# Reading a minibinder's interface, edit by edit

We begin with a 67-residue helical minibinder set against its target, a carboxypeptidase regulatory-like domain-containing protein from Pirellulaceae. All structures and binding effects here are computed estimates, untested by experiment.

Target: MRINISSSITALMFSALLATVGCTGTSSEYGHVTGTVTINGSPVQDAVVTFAPAEGGRSATAVTQADGSYELNYTPGVKAAKLGSNTVRITTYIAPELDDNNRVVSPGTPERLPPEYSSGKEKTVEVEPGENTFDFVVEADKEKYPPPRQ

Starting binder: DTEIERKIRRYKREFRDHAKHMGFEGDEELLEFADEFLEENPDIVEKMSNGEIKPSHVLVMLVFQHQ

Predicted starting complex, target first:
Amino acid sequence: MRINISSSITALMFSALLATVGCTGTSSEYGHVTGTVTINGSPVQDAVVTFAPAEGGRSATAVTQADGSYELNYTPGVKAAKLGSNTVRITTYIAPELDDNNRVVSPGTPERLPPEYSSGKEKTVEVEPGENTFDFVVEADKEKYPPPRQ
Amino acid sequence: DTEIERKIRRYKREFRDHAKHMGFEGDEELLEFADEFLEENPDIVEKMSNGEIKPSHVLVMLVFQHQ
């Protein structure tokens, strides 16, 4: 039985592959962020989630899907947020449509989330290297913050 | 002025309102980028006006394209 140059080449290629896998580790500037947004037990679709770094710089954003899920985007091709303390803002606001005489042609949608989430001043999270999951389970007065229309 | 020019001015105003609620109030570089995008992309403006896409979603896309 011959164990020849082919076996050695295979071992070398396997070792090189292992080395290249190590180059895909986590960023020293960013963490991957996913999660969900619910209000009074229901998923919040089409909300805009913003993580603003406390130290300043570029914010990360996402739009929630029909199941309330989101994945933050930092720049094209970078699905992340900056490491460290980030202020969280979540808004469901849709502006009213106005004509050229400032008359309302479509009322839009008022903010459905309480100031804790919608103000951008109260909620903070710590983004770490690698995977982060932040679920925002919101309980609010249904008369003041009515559920999304179906 | 034309109907498309009126729509572009409307969405420039609406984008400033959405930017405020999204946490980008006073980001003049973003808003200038968005203004130019609206002027250069009347097909997107028409899609927003007919409900095919939401203005807030377009602004989110511009936020991470800009920086």
């Amino acid at each position: 039985m011959r164990i020849n140059i082919s076996s050695s080449i295979t071992a070398l290629m396997f070792s090189a592959l292992l080395a290249t896998v190590g180059c895909t580790g986590t960023s020293s500037e960013y963490g991957h962020v996913t999660g969900t947004v619910t209000i009074n037990g229901s998923p919040v679709q089409d909300a805009v989630v913003t993580f603003a770094p406390a130290e300043g710089g570029r914010s990360a954003t996402a739009v929630t899907q029909a199941d309330g899920s989101y994945e933050l985007n930092y720049t094209p091709g970078v699905k992340a947020a900056k490491l460290g303390s980030n202020t969280v803002r979540i808004t469901t606001y849709i502006a009213p449509e106005l004509d050229d005489n400032n008359r309302v042609v479509s009322p839009g949608t008022p903010e459905r989330l309480p100031p804790e989430y919608s103000s951008g001043k109260e909620k903070t999270v710590e983004v770490e290297p690698g995977e982060n999951t932040f679920d925002f389970v919101v309980e609010a007065d249904k008369e003041k913050y009515p559920p999304p229309r179906q | 002025d034309t109907e498309i020019e009126r729509k572009i001015r409307r969405y420039k105003r609406e984008f400033r309102d959405h930017a405020k609620h999204m946490g980008f109030e006073g980001d003049e570089e973003l808003l200038e980028f968005a203004d130019e995008f609206l002027e250069e992309n009347p097909d997107i403006v028409e899609k927003m006006s007919n409900g095919e896409i939401k203005p807030s979603h377009v602004l989110v896309m511009l936020v991470f394209q800009h920086q």

The binder's first helix lays Asp17, His18 and His21 against the target loop at Tyr93 to Ala95. Binder Met22 and Phe24 reach the target's strands, as do His57 and Val60 from the fourth helix. The backbone near the binder's C-terminus hydrogen-bonds to target Arg58.

Each trial edits the best design so far, called the template, and is judged against it.

## Trial 1: Arg6Gly + Gln65Asn

Binder Arg6, in the first helix, grazes target Asp100, while Gln65, in the fourth, brushes target Arg58 and Pro76. What does Arg6Gly + Gln65Asn do to affinity?

Result: Predicted affinity falls sharply, and no reliable binding pose emerges. Glycine may destabilize the helix, but the two edits cannot be separated.

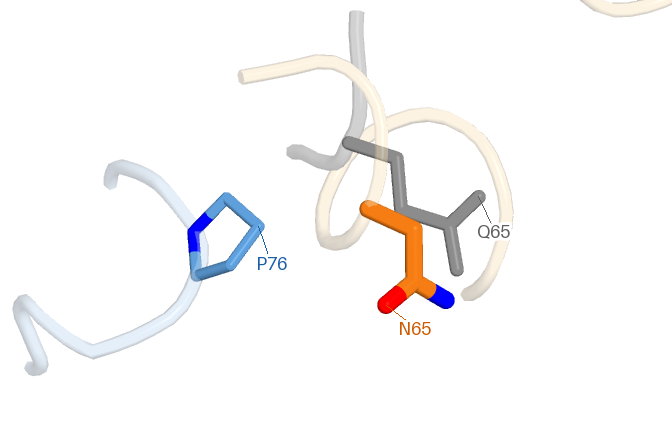
Gln65Asn is shown near target Pro76, with the old side chain gray, the new one orange and the target blue. These views use one predicted model apiece and draw its polar contacts as dashes; the discussion ignores those that don't recur across predictions.

## Trial 2: Gly23Ser

Binder Gly23, in the loop after the first helix, lightly touches target Arg89. What happens to binding with Gly23Ser?

Result: Modeled binding deteriorates greatly, leaving the binder's placement uncertain. This turn may need a backbone shape that glycine adopts most easily.

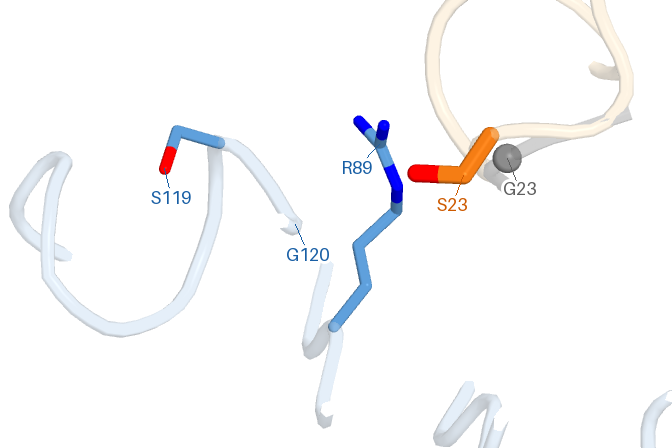
Gly23Ser appears with target Arg89, Ser119 and Gly120.

## Trial 3: Arg10His

Arg10, in the binder's first helix, just reaches target Leu98. Will the target be bound less tightly after Arg10His?

Result: Yes, far less tightly in the prediction, with no dependable pose. So faint an original contact does not explain the loss.

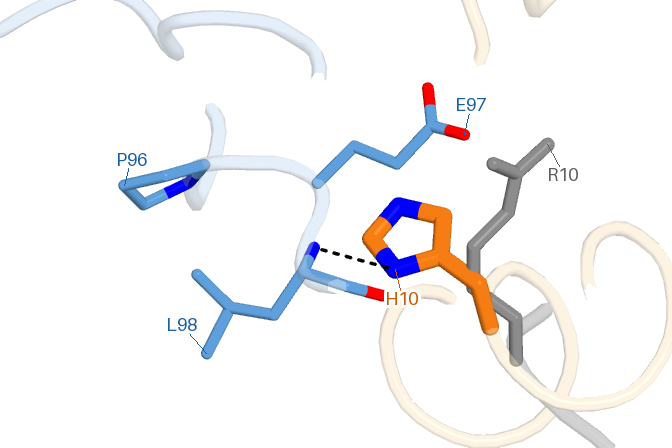
Arg10His is drawn with target Pro96, Glu97 and Leu98.

## Trial 4: His18Ile + His57Ile

Binder His18 rests against target Ile94 and Ala95, and binder His57 against target Asp46 and Val63. Does His18Ile + His57Ile weaken the interaction?

Result: Yes, the computed interaction weakens severely, and the complex cannot be placed reliably. Either site may need a polar group or dislike a branched side chain.

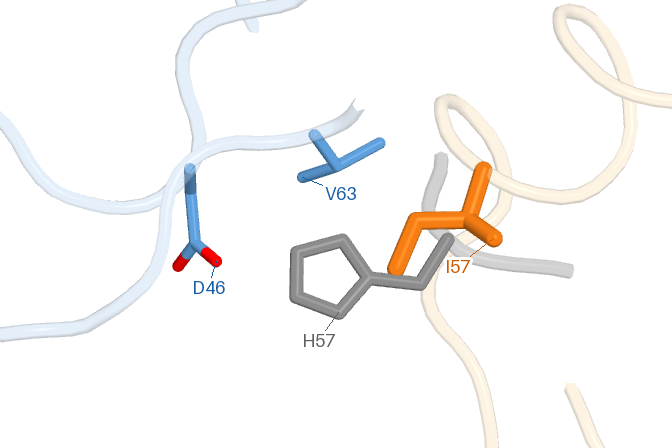
His57Ile is shown beside target Asp46 and Val63.

## Trial 5: Gly23Gln

Return to binder Gly23, at the edge of target Arg89. What is the impact of the longer, polar side chain of Gly23Gln on binding strength?

Result: Predicted strength decreases steeply, without a convincing pose. As with serine, the turn may be unable to accommodate a side chain.

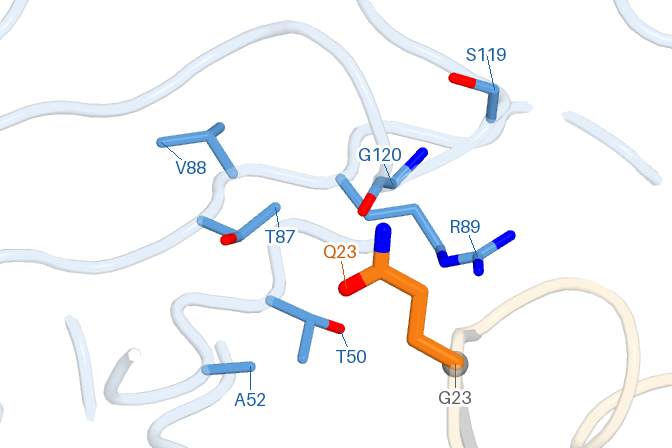
Gly23Gln appears among target residues including Thr50, Arg89 and Ser119.

## Trial 6: Arg10Leu + Phe64His

Binder Arg10 skims target Leu98. Phe64, in the binder's fourth helix, lies against target Asn73 and Thr75, its backbone hydrogen-bonded to Arg58. Should Arg10Leu + Phe64His be avoided?

Result: Yes, expected binding drops heavily, and the pose is unresolved. Losing Arg10 could suffice, given trial 3, so histidine's effect at position 64 is unknown.

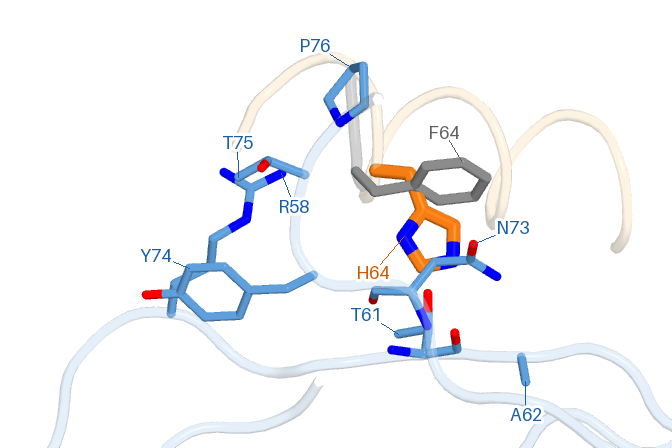
Phe64His is drawn with target residues including Arg58, Asn73 and Thr75.

## Trial 7: Gly23Arg

Gly23Arg puts a long, charged side chain where the binder's loop brushes target Arg89. What does it do to affinity?

Result: It lowers predicted affinity greatly and gives no trustworthy pose. Repulsion from target Arg89 may contribute, but neutral replacements also suffer, suggesting that the loss of glycine is the common cause.

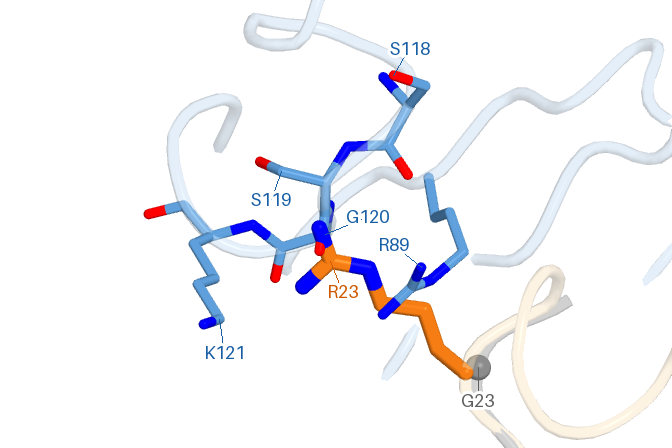
Gly23Arg appears with target Arg89 and Ser118 to Lys121.

## Trial 8: Arg13Ser + Val63Ala

Arg13, in the binder's first helix, grazes target Leu98 and Asp99. Binder Val63, in the fourth, hydrogen-bonds through its backbone to target Arg58. What happens to binding with Arg13Ser + Val63Ala?

Result: Binding is predicted to deteriorate. Binder Ala63 keeps the backbone bond, but Ser13 makes no lasting contact and Phe24 leaves target Thr50. New hydrogen bonds from binder Tyr11 and His21 to target Glu97 and Arg89, respectively, apparently do not compensate.

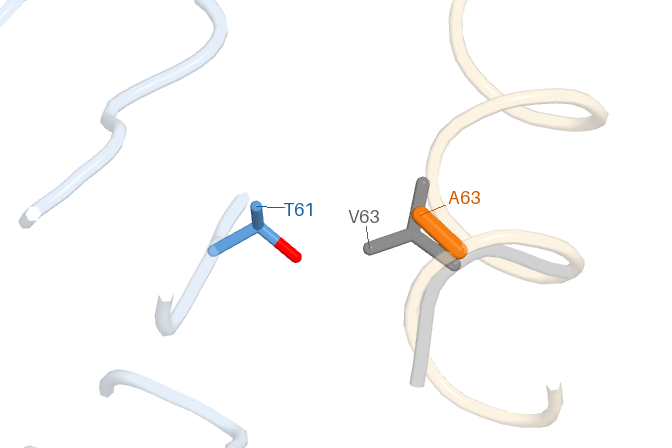
Binder Val63Ala is shown near target Thr61.

## Trial 9: His18Gln

Binder His18 leans on the target loop at Ile94 and Ala95. Will the target be bound less tightly after His18Gln?

Result: No, more tightly by prediction, and this becomes the template. Gln18 hydrogen-bonds to the backbone of target Tyr93 and Ala95 and rests against Tyr93. Its flexible amide probably suits the loop's exposed peptide groups. Elsewhere, binder Tyr11 engages target Glu97, and binder Lys54 forms a salt bridge with target Asp46.

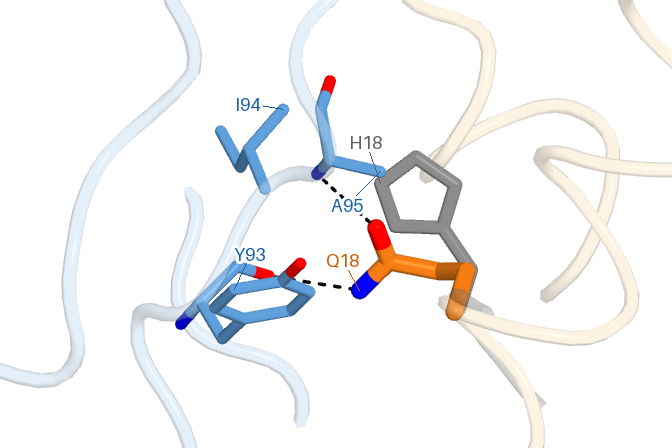
His18Gln is drawn beside target Tyr93, Ile94 and Ala95.

## Trial 10: Phe64Gln

In this template, the ring of binder Phe64 sits against target Asn73, Thr75 and Pro76. Does Phe64Gln weaken the interaction?

Result: No, the modeled interaction tightens, and the edit joins the template. Gln64 hydrogen-bonds to target Asn73 and to both the side chain and backbone of Thr61, while its own backbone bonds to target Arg58. An amide seems to satisfy this polar patch as a phenyl ring cannot. Binder Arg10 also gains contact with target Val105.

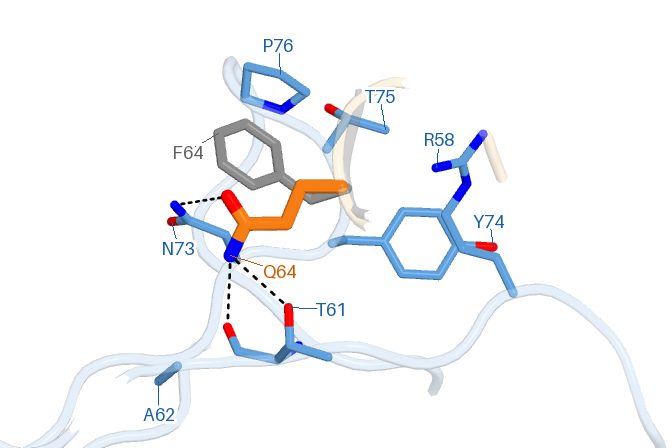
Phe64Gln appears with target residues including Arg58, Thr61 and Asn73.

## Trial 11: Met22Ser + Lys54Asn

Met22, ending the binder's first helix, covers target Val48 and makes a backbone hydrogen bond to Thr50. Lys54, in a binder loop, lies against target Asp46. How does Met22Ser + Lys54Asn affect binding strength?

Result: Computed strength decreases greatly, despite new contacts elsewhere. Ser22 keeps the backbone bond but loses target Val48, and Asn54 only skims target Asp46 and Ile94. Lost hydrophobic packing, lost charge attraction or both may be responsible.

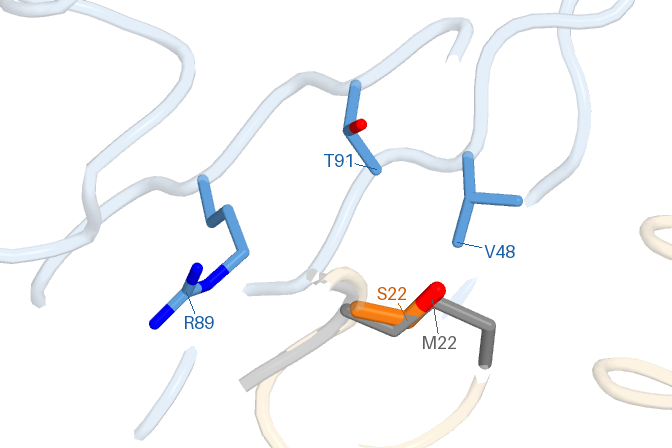
Met22Ser is shown with target Val48, Arg89 and Thr91.

## Trial 12: Gln64Lys

Binder Gln64 hydrogen-bonds to target Thr61 and Asn73 and, through its backbone, to Arg58. Should Gln64Lys be avoided?

Result: Yes, predicted binding drops drastically, with no credible pose. Lysine's side chain donates hydrogen bonds but cannot accept them, and its charge may be unwelcome near target Arg58.

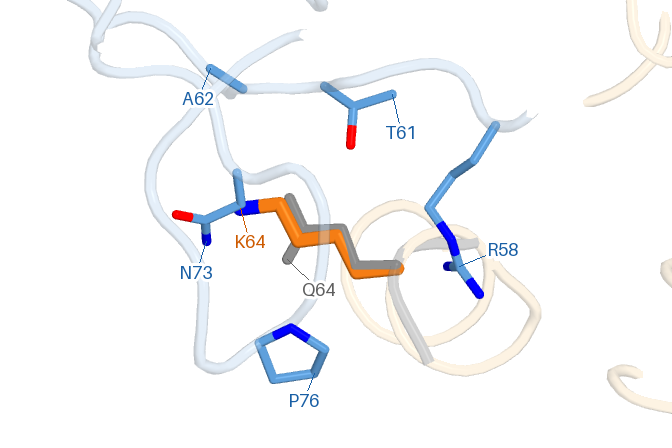
Gln64Lys is drawn among target residues including Arg58, Thr61 and Asn73.

## Trial 13: Phe24Ala

From its loop, binder Phe24 spreads over target Thr50, Ser59 and Thr61. What does Phe24Ala do to affinity?

Result: It lowers predicted affinity. Ala24 holds no stable contact, probably because a methyl group cannot span the surface the ring covers. Binder Met22 also loses its bond to target Thr50, and binder Arg10 its salt bridge with target Glu97.

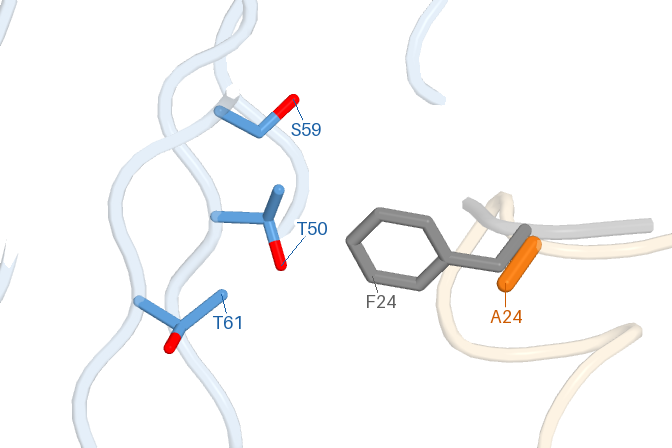
Phe24Ala appears beside target Thr50, Ser59 and Thr61.

## Trial 14: Arg10Lys + Val60Trp

Binder Arg10 now lies along target Glu97, Leu98 and Val105, forming a salt bridge with Glu97. Binder Val60 nestles against target Val48 and Val63. What happens to binding with Arg10Lys + Val60Trp?

Result: Binding is expected to deteriorate severely. Lys10 merely brushes target Leu98, while Trp60 hydrogen-bonds to target Thr61 and touches Ala62 and Val63 but leaves Val48. Binder Arg6 replaces Arg9 in pairing with target Asp100, and binder Tyr11 loses target Glu97. Tryptophan's bulk or lysine's shorter reach could each disturb the fit.

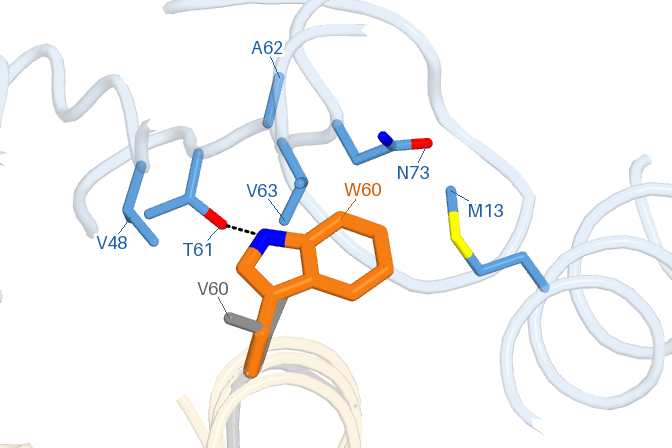
Val60Trp is shown with target residues including Val48, Thr61 and Val63.

## Trial 15: Gln65Ile

Binder Gln65 makes glancing contact with target Pro76. Will the target be bound less tightly after Gln65Ile?

Result: No, about equally tightly in the model, and the template keeps Gln65. Isoleucine likewise only grazes Pro76, suggesting that this side chain contributes little to the interface.

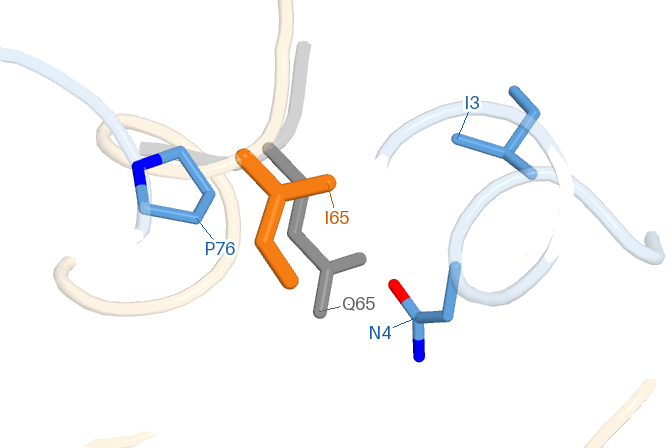
Gln65Ile is drawn with target Ile3, Asn4 and Pro76.

## Trial 16: Met22Glu

Consider binder Met22 alone, its side chain on target Val48 and its backbone bonded to Thr50. Does Met22Glu weaken the interaction?

Result: Yes, the predicted interaction is far weaker. Glu22 still touches target Val48 and hydrogen-bonds to Thr91, but its backbone bond switches to Arg89, and binder Phe24 slips off target Thr50 and Thr61. The cost of burying a charge and displacing the ring probably outweighs the added contacts.

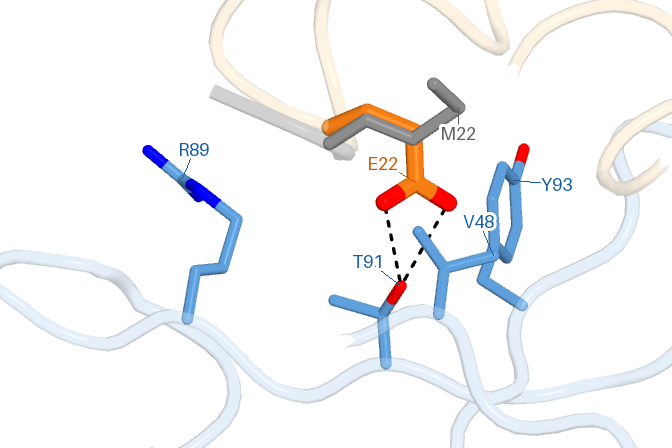
Met22Glu appears with target Val48, Arg89, Thr91 and Tyr93.

## Trial 17: Phe24Leu

Phe24Leu swaps the binder's ring over target Thr50, Ser59 and Thr61 for a branched hydrophobic group. Should it be avoided?

Result: Yes, modeled binding drops sharply. Leu24 finds no consistent contact, and binder Asp17 loses target Tyr93, although gains include a salt bridge from binder Asp27 to target Arg58. The flat ring seems to matter beyond its hydrophobicity. The contacts do not clearly explain why leucine fares worse than alanine.

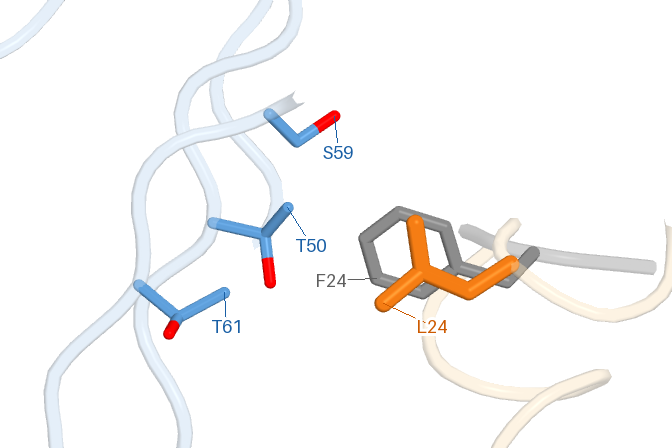
Phe24Leu is shown beside target Thr50, Ser59 and Thr61.

## Trial 18: Glu14Val + Gln18Ser

In the binder's first helix, Glu14 sits near target Glu97, also negatively charged, and Gln18 hydrogen-bonds to the backbone of target Tyr93 and Ala95. What is the impact of Glu14Val + Gln18Ser on binding strength?

Result: Predicted strength increases, and both edits enter the template. Val14 rests on target Glu97, while Ser18 touches target Ile94 and keeps the bond to Ala95. Binder Arg13 rearranges, giving up a salt bridge with target Asp100 and bonding to Asn102. Relief of charge repulsion is a plausible reason, but neither edit is tested alone.

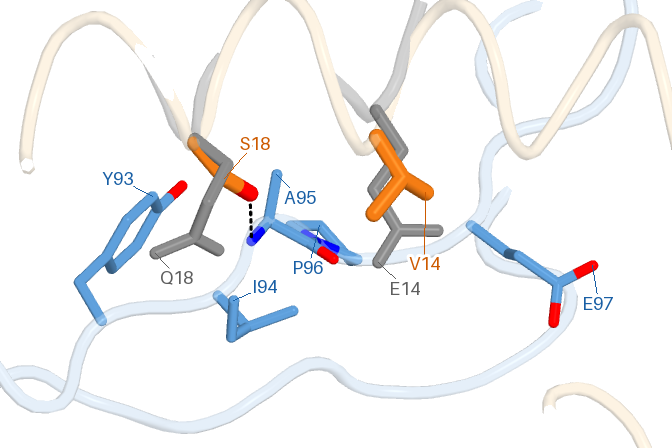
Glu14Val + Gln18Ser is drawn alongside target Tyr93 to Glu97.

## What does this target want from a binder?

The best design carries Glu14Val + His18Ser + Phe64Gln relative to the start, and its predicted binding is far stronger.

Final binder: DTEIERKIRRYKRVFRDSAKHMGFEGDEELLEFADEFLEENPDIVEKMSNGEIKPSHVLVMLVQQHQ

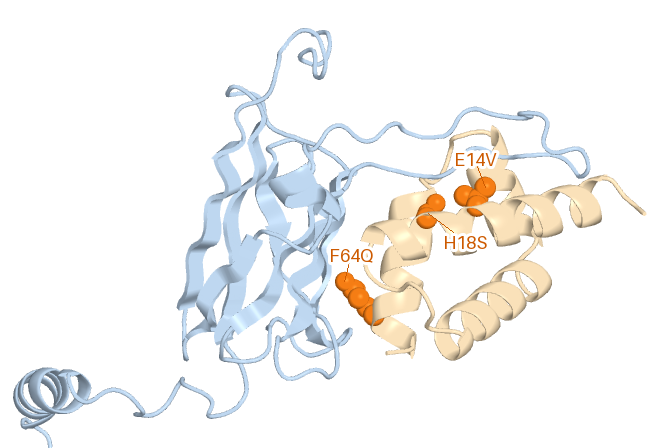
The whole final complex shows the target in pale blue, the binder in pale orange and the side chains that differ from the start as orange spheres.

Against the target's strands, the predictions favor hydrophobic packing from binder Met22, the aromatic Phe24 and probably a compact Val60, with glycine at position 23. At binder position 64 they favor a neutral amide that can hydrogen-bond with target Thr61 and Asn73.

Along the target's Tyr93 to Val105 loop, they favor arginine at binder position 10 and a polar side chain at 18 that reaches the target's backbone: glutamine, or serine when accompanied by valine at 14. Position 65 tolerates either glutamine or isoleucine.

The predictions argue against replacing binder Gly23 or Arg10, removing the ring at 24, or placing glutamate at 22 or lysine at 64. They also caution against trusting a new hydrogen bond that comes at the expense of packing on the strands.